Reading a Binder Through Its Mutations: A Minibinder Against a DUF3592 Domain Protein

The target is a DUF3592 domain-containing protein: MAGIFLVDSIRLWLHRRNRQKKLQLAQSWPVIAAEVNHWAVVQADEEANAFGVPFQIEAGFHFRLNGEYYGGYFRSVALAGGEAERLAKGTPIVNVRYNPANPDAVAVLAEDNTSSLPFKVFSS
The starting design is a 73-residue minibinder: EKIEFTVDVEDSDEEQSIKTVDLPDGGIARVNIYPLSQGRLLLNIRINYKGKRYFYLLVIDSSAKTVTFTFNN

Backbone model:
């Protein structure tokens, strides 16, 4: 029993560490405009909302490099229902960063989208 | 022509996984699987078949163990 909980803690720590390293590396990655193909308004996770029933936008996107298709997804910060619905009807374009050596590795940063997307960005 | 293949998604509840599926006539499907909220998966399907490239996005319930996908050549 105790060993199982210790392993889970180590896995969580490694996951967070790897995510932070990816975000730091993404600072140097090129930016490309990606087409959003899927928008969904969903209820925010328990972690994202302690007091209400705010929503998040989940979005799937794709882009092309040298004739090949690549894709990813991102999730917004928690939003009120009216705002989430307005944004879900909005722009089909999101600016994404990609690792040129491995374009399956992508990151959507708020700083690349401030004029069009009020989203907190999650690395995929 | 109608091509069908199956992807195993049973253990794709982590951040991202990539599956490769061999298709007839030397074709290949690469499937990137992203866990979404509320028990769903987003599949980014990239296909090379008979010199053509195809791209599809679909969302499924993560309770599925496999997904069967069909496309027209």
């Amino acid at each position: 029993m105790a060993g199982i909980f210790l392993v889970d803690s180590i896995r969580l720590w490694l996951h967070r560490r790897n995510r932070q390293k990816k975000l730091q590396l993404a600072q140097s990655w090129p930016v490309i405009a990606a087409e959003v193909n899927h928008w969904a308004v969903v209820q925010a996770d328990e972690e994202a909302n302690a007091f209400g029933v705010p929503f998040q936008i989940e979005a799937g996107f794709h882009f092309r490099l040298n004739g090949e298709y690549y894709g990813g997804y991102f999730r917004s910060v928690a939003l009120a229902g009216g705002e989430a619905e307005r944004l879900a009807k909005g722009t089909p374009i999101v600016n994404v960063r990609y690792n040129p050596a491995n374009p399956d590795a992508v990151a959507v940063l708020a700083e690349d989208n401030t004029s069009s997307l009020p989203f907190k960005v999650f690395s995929s | 022509e109608k091509i069908e293949f199956t992807v195993d998604v049973e253990d794709s509840d982590e951040e991202q996984s990539i599956k490769t599926v061999d298709l007839p006539d030397g074709g290949i499907a690469r499937v990137n699987i992203y866990p979404l909220s509320q028990g769903r998966l987003l599949l980014n399907i990239r296909i090379n078949y008979k010199g053509k490239r195809y791209f599809y996005l679909l969302v499924i319930d993560s309770s599925a163990k496999t997904v069967t996908f069909t496309f027209n050549n």
Everything said here about structure and binding comes from computational prediction, not from measurement.

What does one extra methyl group do at S37 on binder strand 3, in the mutation S37->T? It is predicted to be tolerated, with no real change, so the starting design stays as the reference. S37 sits near the target's V42, Q43, D45, E58 and R75 but makes only slight contact with them. With T37 the model no longer settles on a dependable arrangement of the two chains, so there are no new contacts to read. Serine and threonine are both small and polar, which may be why so little changes.

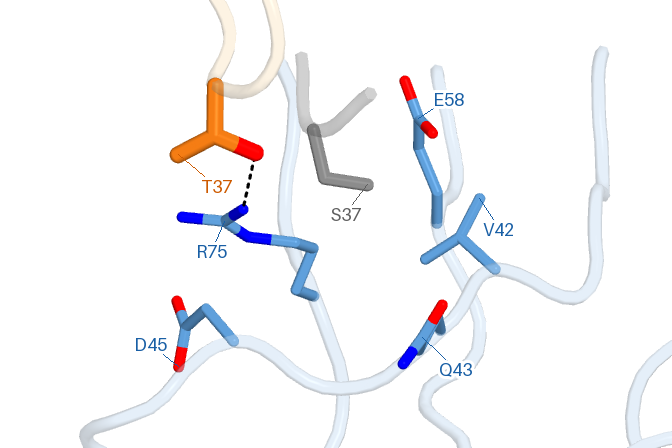
S37->T on the binder, with the old side chain in gray, the new one in orange and the target's V42, Q43, D45, E58 and R75 in blue. Throughout, dashed lines are the polar contacts of just the one model drawn; the text goes by what most predictions agree on, which may be fewer bonds.

Can the binder take a charge at two places at once, with I18->R on strand 2 and Y34->E on strand 3? The pair is predicted to be damaging, and the reference stands. Before the change, I18 rests against the target's D104, while the side chain of Y34 hydrogen-bonds to the backbone of G71 and lies against G72 and Y73. Afterwards the model gives no trustworthy placement for either new residue. E34 gives up an aromatic ring for a negative charge, a likely cost, but the round cannot separate it from I18->R.

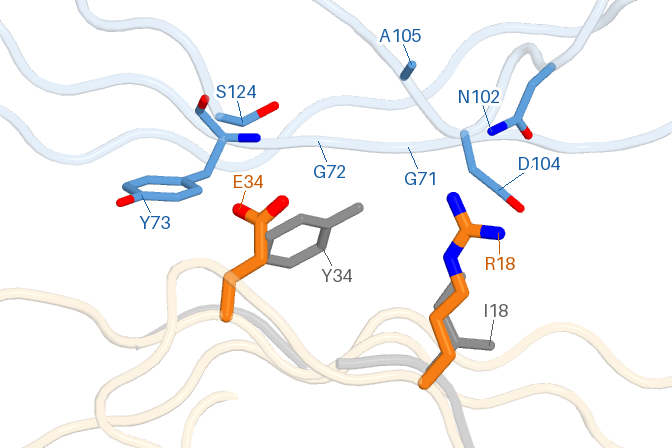
Y34->E and I18->R, laid onto the earlier design's pose, near the target's G71, G72, Y73, N102, D104, A105 and S124.

What if Y34 becomes a shorter acid, Y34->D, while its neighbor changes by P35->Q? This is again a poorer predicted binder, and the reference does not move. Y34 starts with the same contacts to the target's G71, G72 and Y73, while P35 only grazes Y73. Neither D34 nor Q35 can be placed with confidence. Aspartate is too small to replace the contact surface of a tyrosine ring, which may explain the loss, though P35->Q could share the blame.

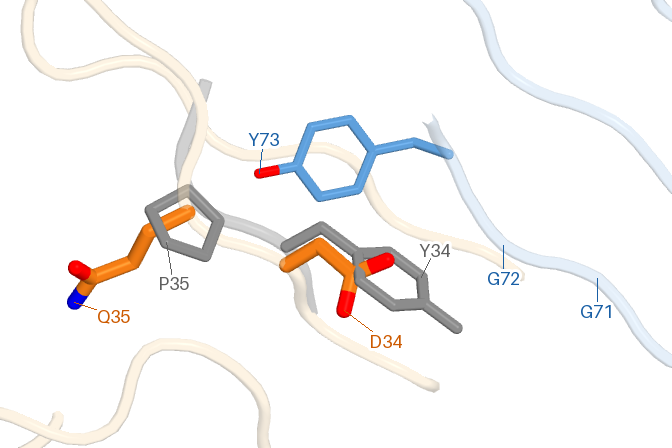
Y34->D and P35->Q on the binder, beside the target's G71, G72 and Y73.

How does the binder respond to a change of shape at L36->I on strand 3, together with a longer side chain at N44->Q on strand 4? The pair is predicted to be advantageous, and both mutations pass into the new reference. I36 keeps L36's contacts with the target's E58 and Y73. The clearer difference is at 44: N44 hardly meets the target, whereas Q44 packs against G71 and its side chain hydrogen-bonds to the backbone of G72. Glutamine's extra length probably helps it reach, but the two mutations are not tested apart.

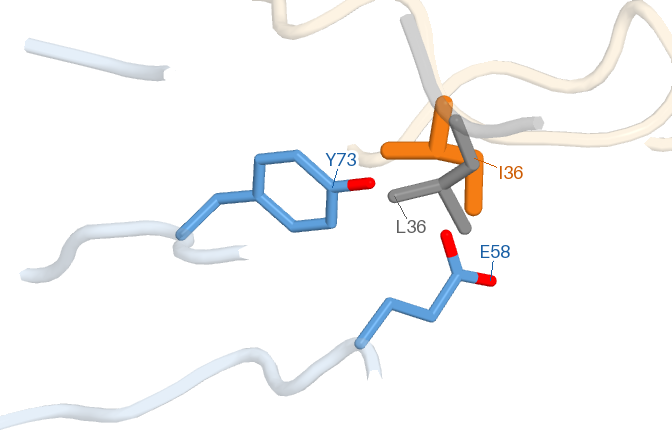
L36->I on the binder, beside the target's E58 and Y73.

Can strand 3 do without its tyrosine and carry a long, charged side chain, as in Y34->L with S37->R? The answer is a predicted loss, and the reference is kept. In that reference, Y34 packs against the target's G72, Y73, S123 and S124. S37 packs on V42 and hydrogen-bonds to E58 through both its backbone and its side chain. None of this can be confirmed for L34 and R37, whose pose is uncertain. Arginine is far bulkier than serine and may crowd this close-fitting spot, but Y34->L is an equally open suspect.

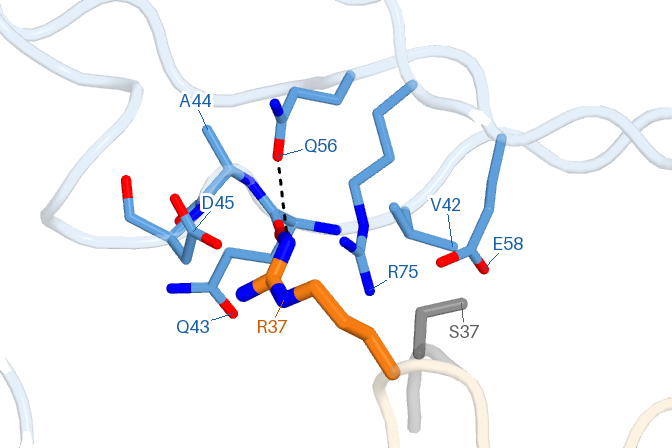
S37->R on the binder, near the target's V42, Q43, A44, D45, Q56, E58 and R75.

What follows from trimming S37->A while making strand 2 more polar with I18->T? This pair brings a large predicted gain, and both mutations join the reference. A37 keeps the packing on the target's V42 and the backbone hydrogen bond to E58, losing only the side-chain one. T18 has no steady partner, where I18 had lain against D104. The whole pose shifts: the binder's R30 loses its salt bridge with D104, while Q44 gains a side-chain hydrogen bond to the backbone of F61, L42 meets H38 and R46 packs on Y69. The contacts do not explain why the gain is so large, or which mutation matters more.

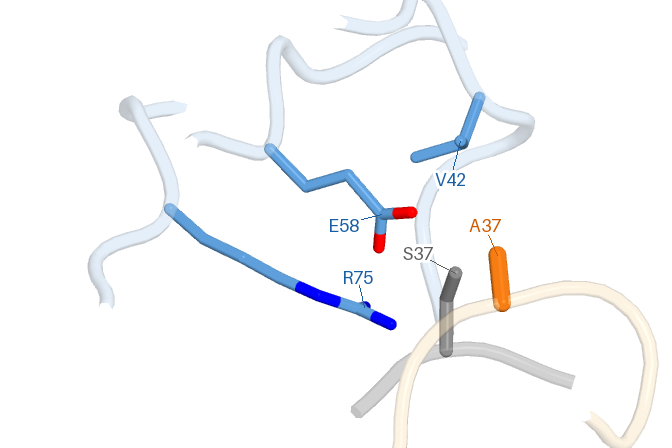
S37->A on the binder, near the target's V42, E58 and R75.

Is there room for an aromatic ring at I36->Y if A37->S also restores the original serine? The pair is predicted to be strongly damaging, so I36 and A37 remain in the reference. There, I36 packs against the target's E58 and Y73, and A37 holds its contacts with V42 and E58. With Y36 and S37 the model finds no reliable pose. Tyrosine is much larger than isoleucine and may not fit, but this round cannot divide the loss between the two positions.

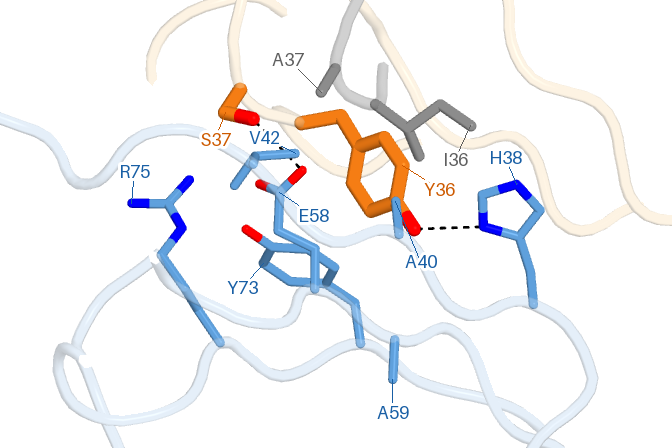
I36->Y and A37->S on the binder, near the target's H38, A40, V42, E58, A59, Y73 and R75.

Does a bigger aromatic do the same job in Y34->W, tried alone? It is a far poorer predicted binder, and Y34 stays in the reference. Oddly, the contacts look intact: Y34 packs on the target's G72 and Y73, and W34 packs on both of those plus G71. The binder's L42 also picks up Y73. These contacts do not explain the loss. What the round does show is that being aromatic, and touching the same residues, is not enough at this position.

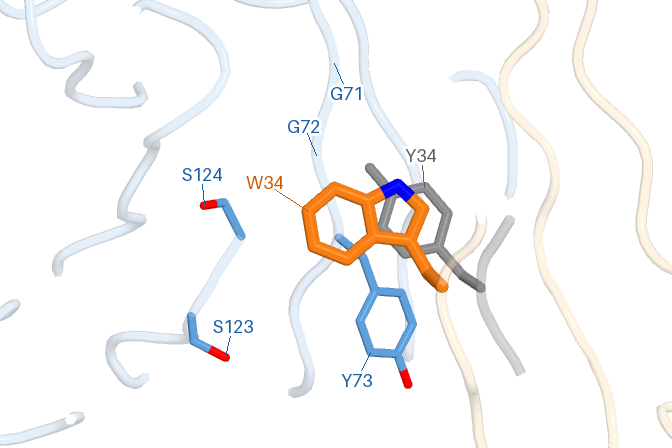
Y34->W on the binder, beside the target's G71, G72, Y73, S123 and S124.

What about a smaller ring at Y34->H, paired with a swap of one positive side chain for another at R40->K on strand 4? A large predicted loss follows, and the reference is unchanged. H34 keeps Y73 of the target but not G72. K40 has no steady contact, where R40 had at least brushed E58. The pose shifts too: R30 regains its salt bridge with D104, but Q44 loses its bond to the backbone of F61, R46 leaves Y69, and L42 moves from H38 to Y73. With so much moving, the loss cannot be pinned on either mutation.

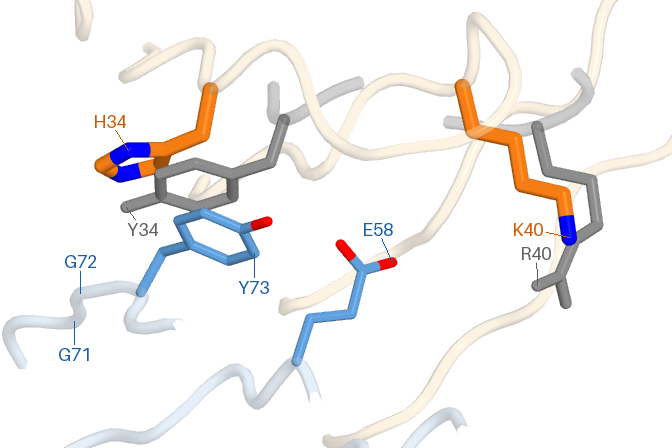
Y34->H and R40->K on the binder, near the target's E58, G71, G72 and Y73.

Will an aliphatic side chain serve on strand 5, in F55->I? It is predicted to be severely damaging, and F55 is kept. Both side chains pack against the target's H62 and Y69, so the list of partners is the same. Isoleucine has no ring, however, and probably covers these two aromatic residues less well. Elsewhere Q44 loses its hydrogen bond to the backbone of G72. New contacts from Y34, Q38 and L42 do not make up for it in the prediction.

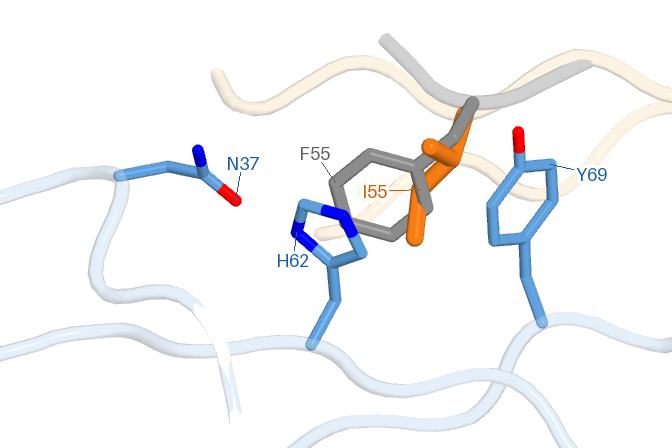
F55->I on the binder, beside the target's N37, H62 and Y69.

Does it matter if V59, near the end of strand 5, turns polar through V59->S? The mutation is predicted to be tolerated, with the design about level with the reference, which stays as it was. Neither V59 nor S59 has a steady contact with the target, which fits the flat result. The one recorded difference lies elsewhere, where A37 no longer packs on V42. A position that hardly meets the target has little predicted binding to lose.

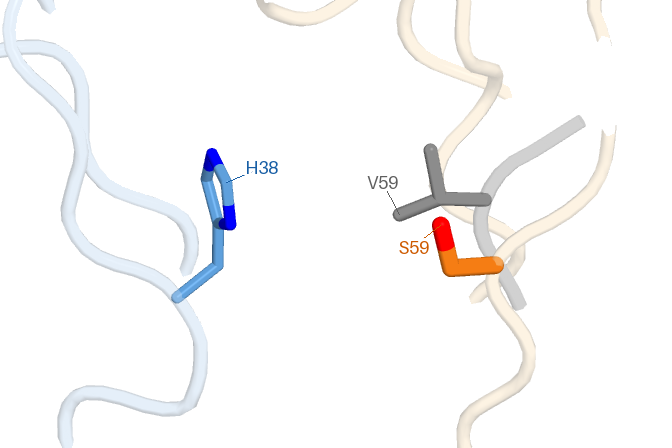
V59->S on the binder, near the target's H38.

Can position 36 be polar, in I36->N, while Y54->L changes strand 5? The double mutant is predicted to be heavily damaging, and neither change is adopted. I36 packs on the target's E58 and Y73, whereas Y54 only just reaches Y69. The new pair yields no pose worth trusting. Asparagine is polar and offers less greasy surface than isoleucine, a plausible cause, though Y54->L is not ruled out.

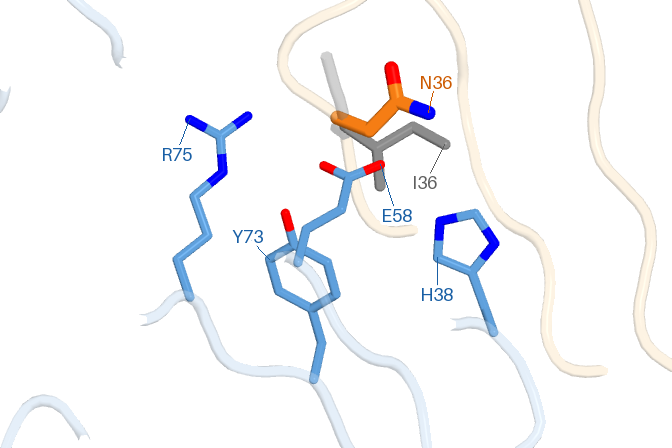
I36->N, laid onto the earlier design's pose, near the target's H38, E58, Y73 and R75.

What becomes of the salt bridge on strand 5 when its arginine is replaced by a ring, R53->Y? The mutation is predicted to be neutral overall, and the reference keeps R53. Here R53 packs on the target's E68 and Y69 and forms a salt bridge with E68. Y53 gives up the charge pairing but still packs on both residues and adds G67, while R46 loses its packing on Y69. Aromatic packing may roughly offset the lost charge, so this position seems to accept more than one kind of side chain.

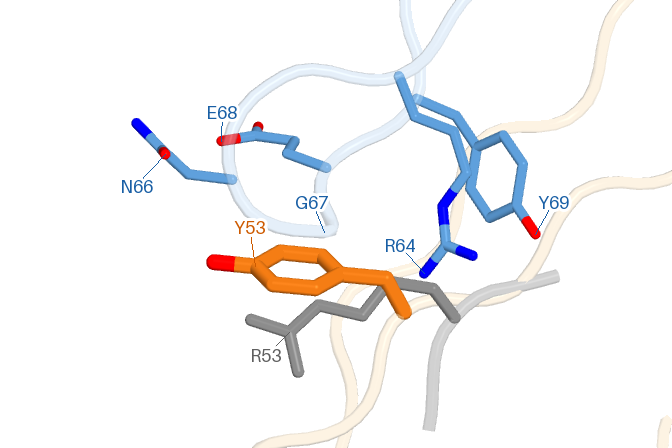
R53->Y on the binder, near the target's R64, N66, G67, E68 and Y69.

What does a rigid residue do near the end of strand 5, in L57->P? It is a better predicted binder, and P57 enters the reference. L57 packs against the target's N37, and P57 does the same. The difference is next door, where the binder's Q44 now also hydrogen-bonds to N37. Proline's side chain is more compact than leucine's, which may leave Q44 room to approach this polar residue.

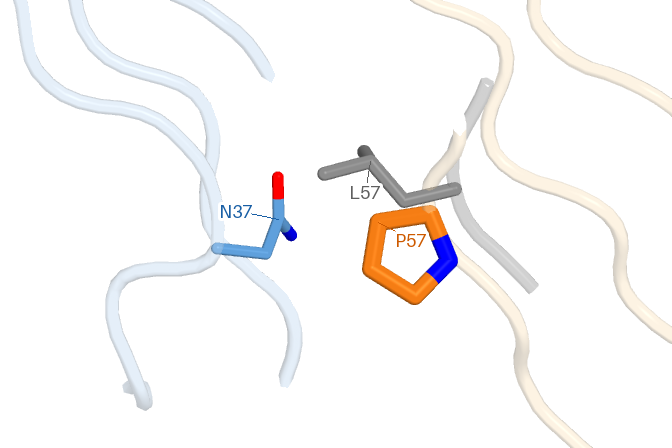
L57->P on the binder, beside the target's N37.

Would a positive charge at I36->R, close to the target's E58, work alongside Y54->I? The combination is predicted to be very damaging, and the reference holds. R36 does find E58, packing on it, forming a salt bridge and hydrogen-bonding to its backbone. Yet it loses the packing on Y73, and the binder's R40 loses its own salt bridge with E58. The new arginine may simply compete for a partner already in use. I54 touches Y69 as lightly as Y54 did, but its share of the loss is untested.

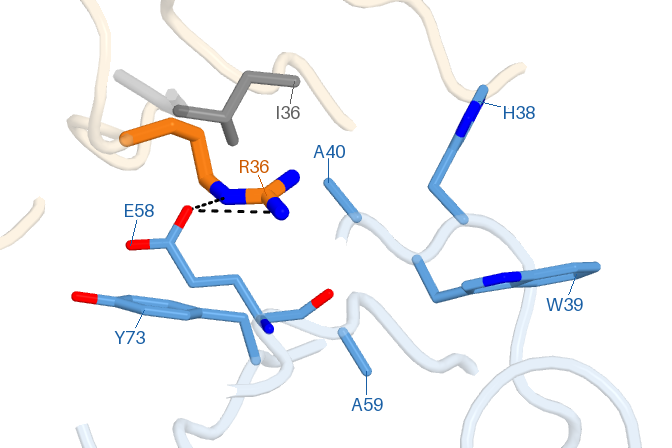
I36->R on the binder, near the target's H38, W39, A40, E58, A59 and Y73.

How does R40->K fare when P57->L also puts the original leucine back? A large predicted loss results, so R40 and P57 both stay. K40 has no steady contact, while R40 forms a salt bridge with the target's E58. L57 still packs on N37, but Q44 loses its hydrogen bonds to N37 and to the backbone of F61, and the pose shifts much as it did with Y34->H and R40->K. Restoring leucine only undoes an earlier, more modest gain, so the larger loss suggests that R40->K is costly in its own right. Lysine keeps the charge, but not arginine's broader head group.

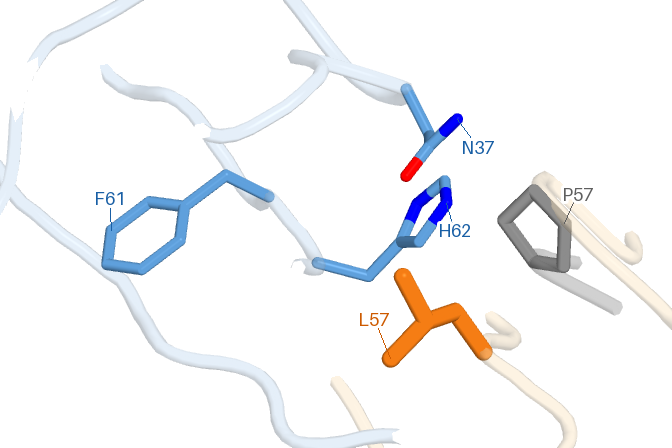
P57->L on the binder, near the target's N37, F61 and H62.

Can strand 5 take a reversed charge at R53->D and an added hydroxyl at F55->Y? Together they are predicted to be damaging, and the reference is retained. R53 has its salt bridge with the target's E68; D53 keeps only the packing on Y69. Y55 holds on to H62 and Y69 and gains packing and a hydrogen bond with N37, while Q44 loses its own bond to N37. Placing a negative charge near E68 is the likelier fault, since like charges repel, but the pair is not split.

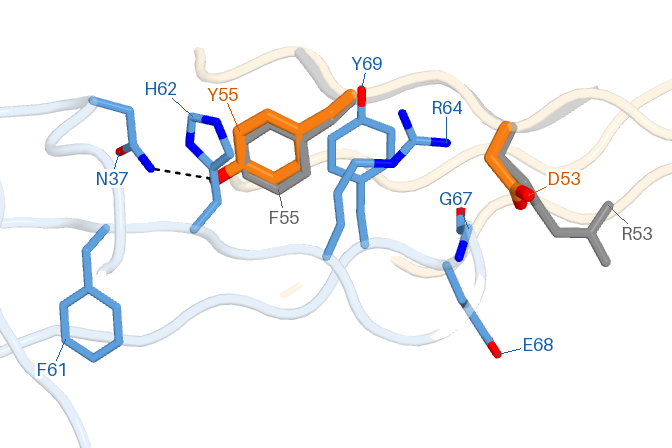
F55->Y and R53->D on the binder, near the target's N37, F61, H62, R64, G67, E68 and Y69.

Can a large aromatic stand in for the arginine on strand 4, in R46->W? It is predicted to be highly damaging, and R46 remains. Its side chain hydrogen-bonds to the backbone of the target's Y69, packs on that residue and forms a salt bridge with D104. W46 keeps only the packing. Q44 also loses its bond to N37, and R53 ends up close to the like-charged R64. Tryptophan carries no positive charge to answer D104, which probably accounts for part of the loss.

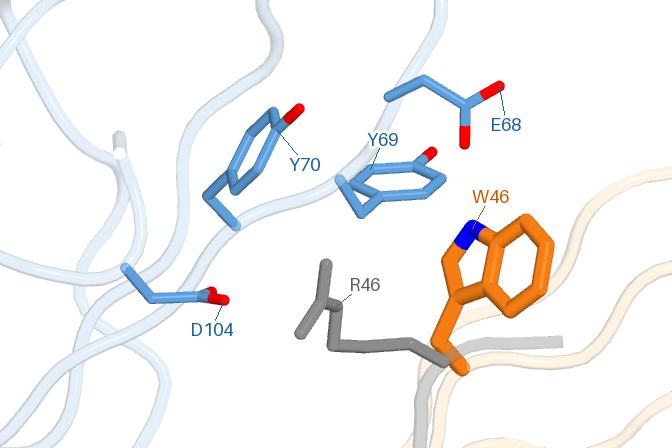
R46->W on the binder, near the target's E68, Y69, Y70 and D104.

The best design overall is therefore the reference carrying I18->T, L36->I, S37->A, N44->Q and L57->P, a far better predicted binder than the start: EKIEFTVDVEDSDEEQSTKTVDLPDGGIARVNIYPIAQGRLLLQIRINYKGKRYFYPLVIDSSAKTVTFTFNN

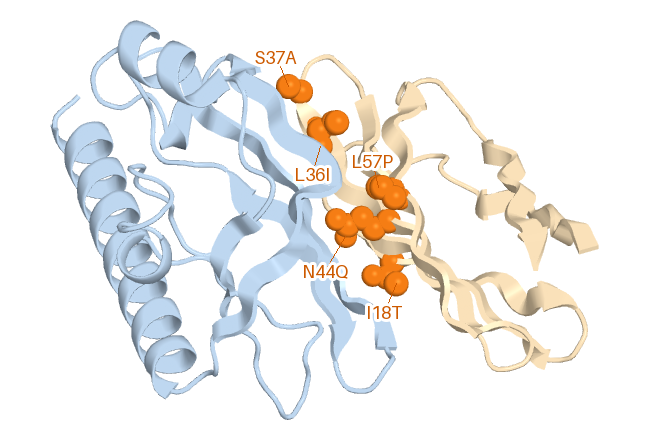
The whole final complex, with the target in pale blue, the binder in pale orange and the side chains that differ from the start as orange spheres.

What does this target want from a binder? The predictions favor an interface carried by binder strands 3, 4 and 5. On strand 3 they favor tyrosine at 34, against the target's G72 and Y73: every replacement tried there loses, although only tryptophan is tested alone. Position 36 favors a nonpolar, aliphatic side chain against E58 and Y73; tyrosine, asparagine and arginine all appear in losing pairs. Position 37 favors something small beside V42, with alanine in the best design and arginine in a losing pair.

On strand 4, arginine is favored at 40 to pair with E58, and at 46 to hold D104 and the backbone of Y69. Lysine at 40 and tryptophan at 46 are best avoided. Glutamine at 44 is long and polar enough to reach N37 and the backbones of F61 and G72, though its benefit is never isolated.

On strand 5, phenylalanine at 55 suits H62 and Y69, and isoleucine does not replace it. Proline at 57 is favored over leucine beside N37. Position 53 is more forgiving, accepting arginine or tyrosine near E68, but an acid there is a risk. Position 59 accepts valine or serine.

The broader lesson is to match the target's acidic residues with well-placed arginines, its aromatic residues with the right ring, and its tight spots with small side chains. Contacts alone are not a guarantee: tryptophan at 34 and isoleucine at 55 keep the main partners and still lose in the predictions.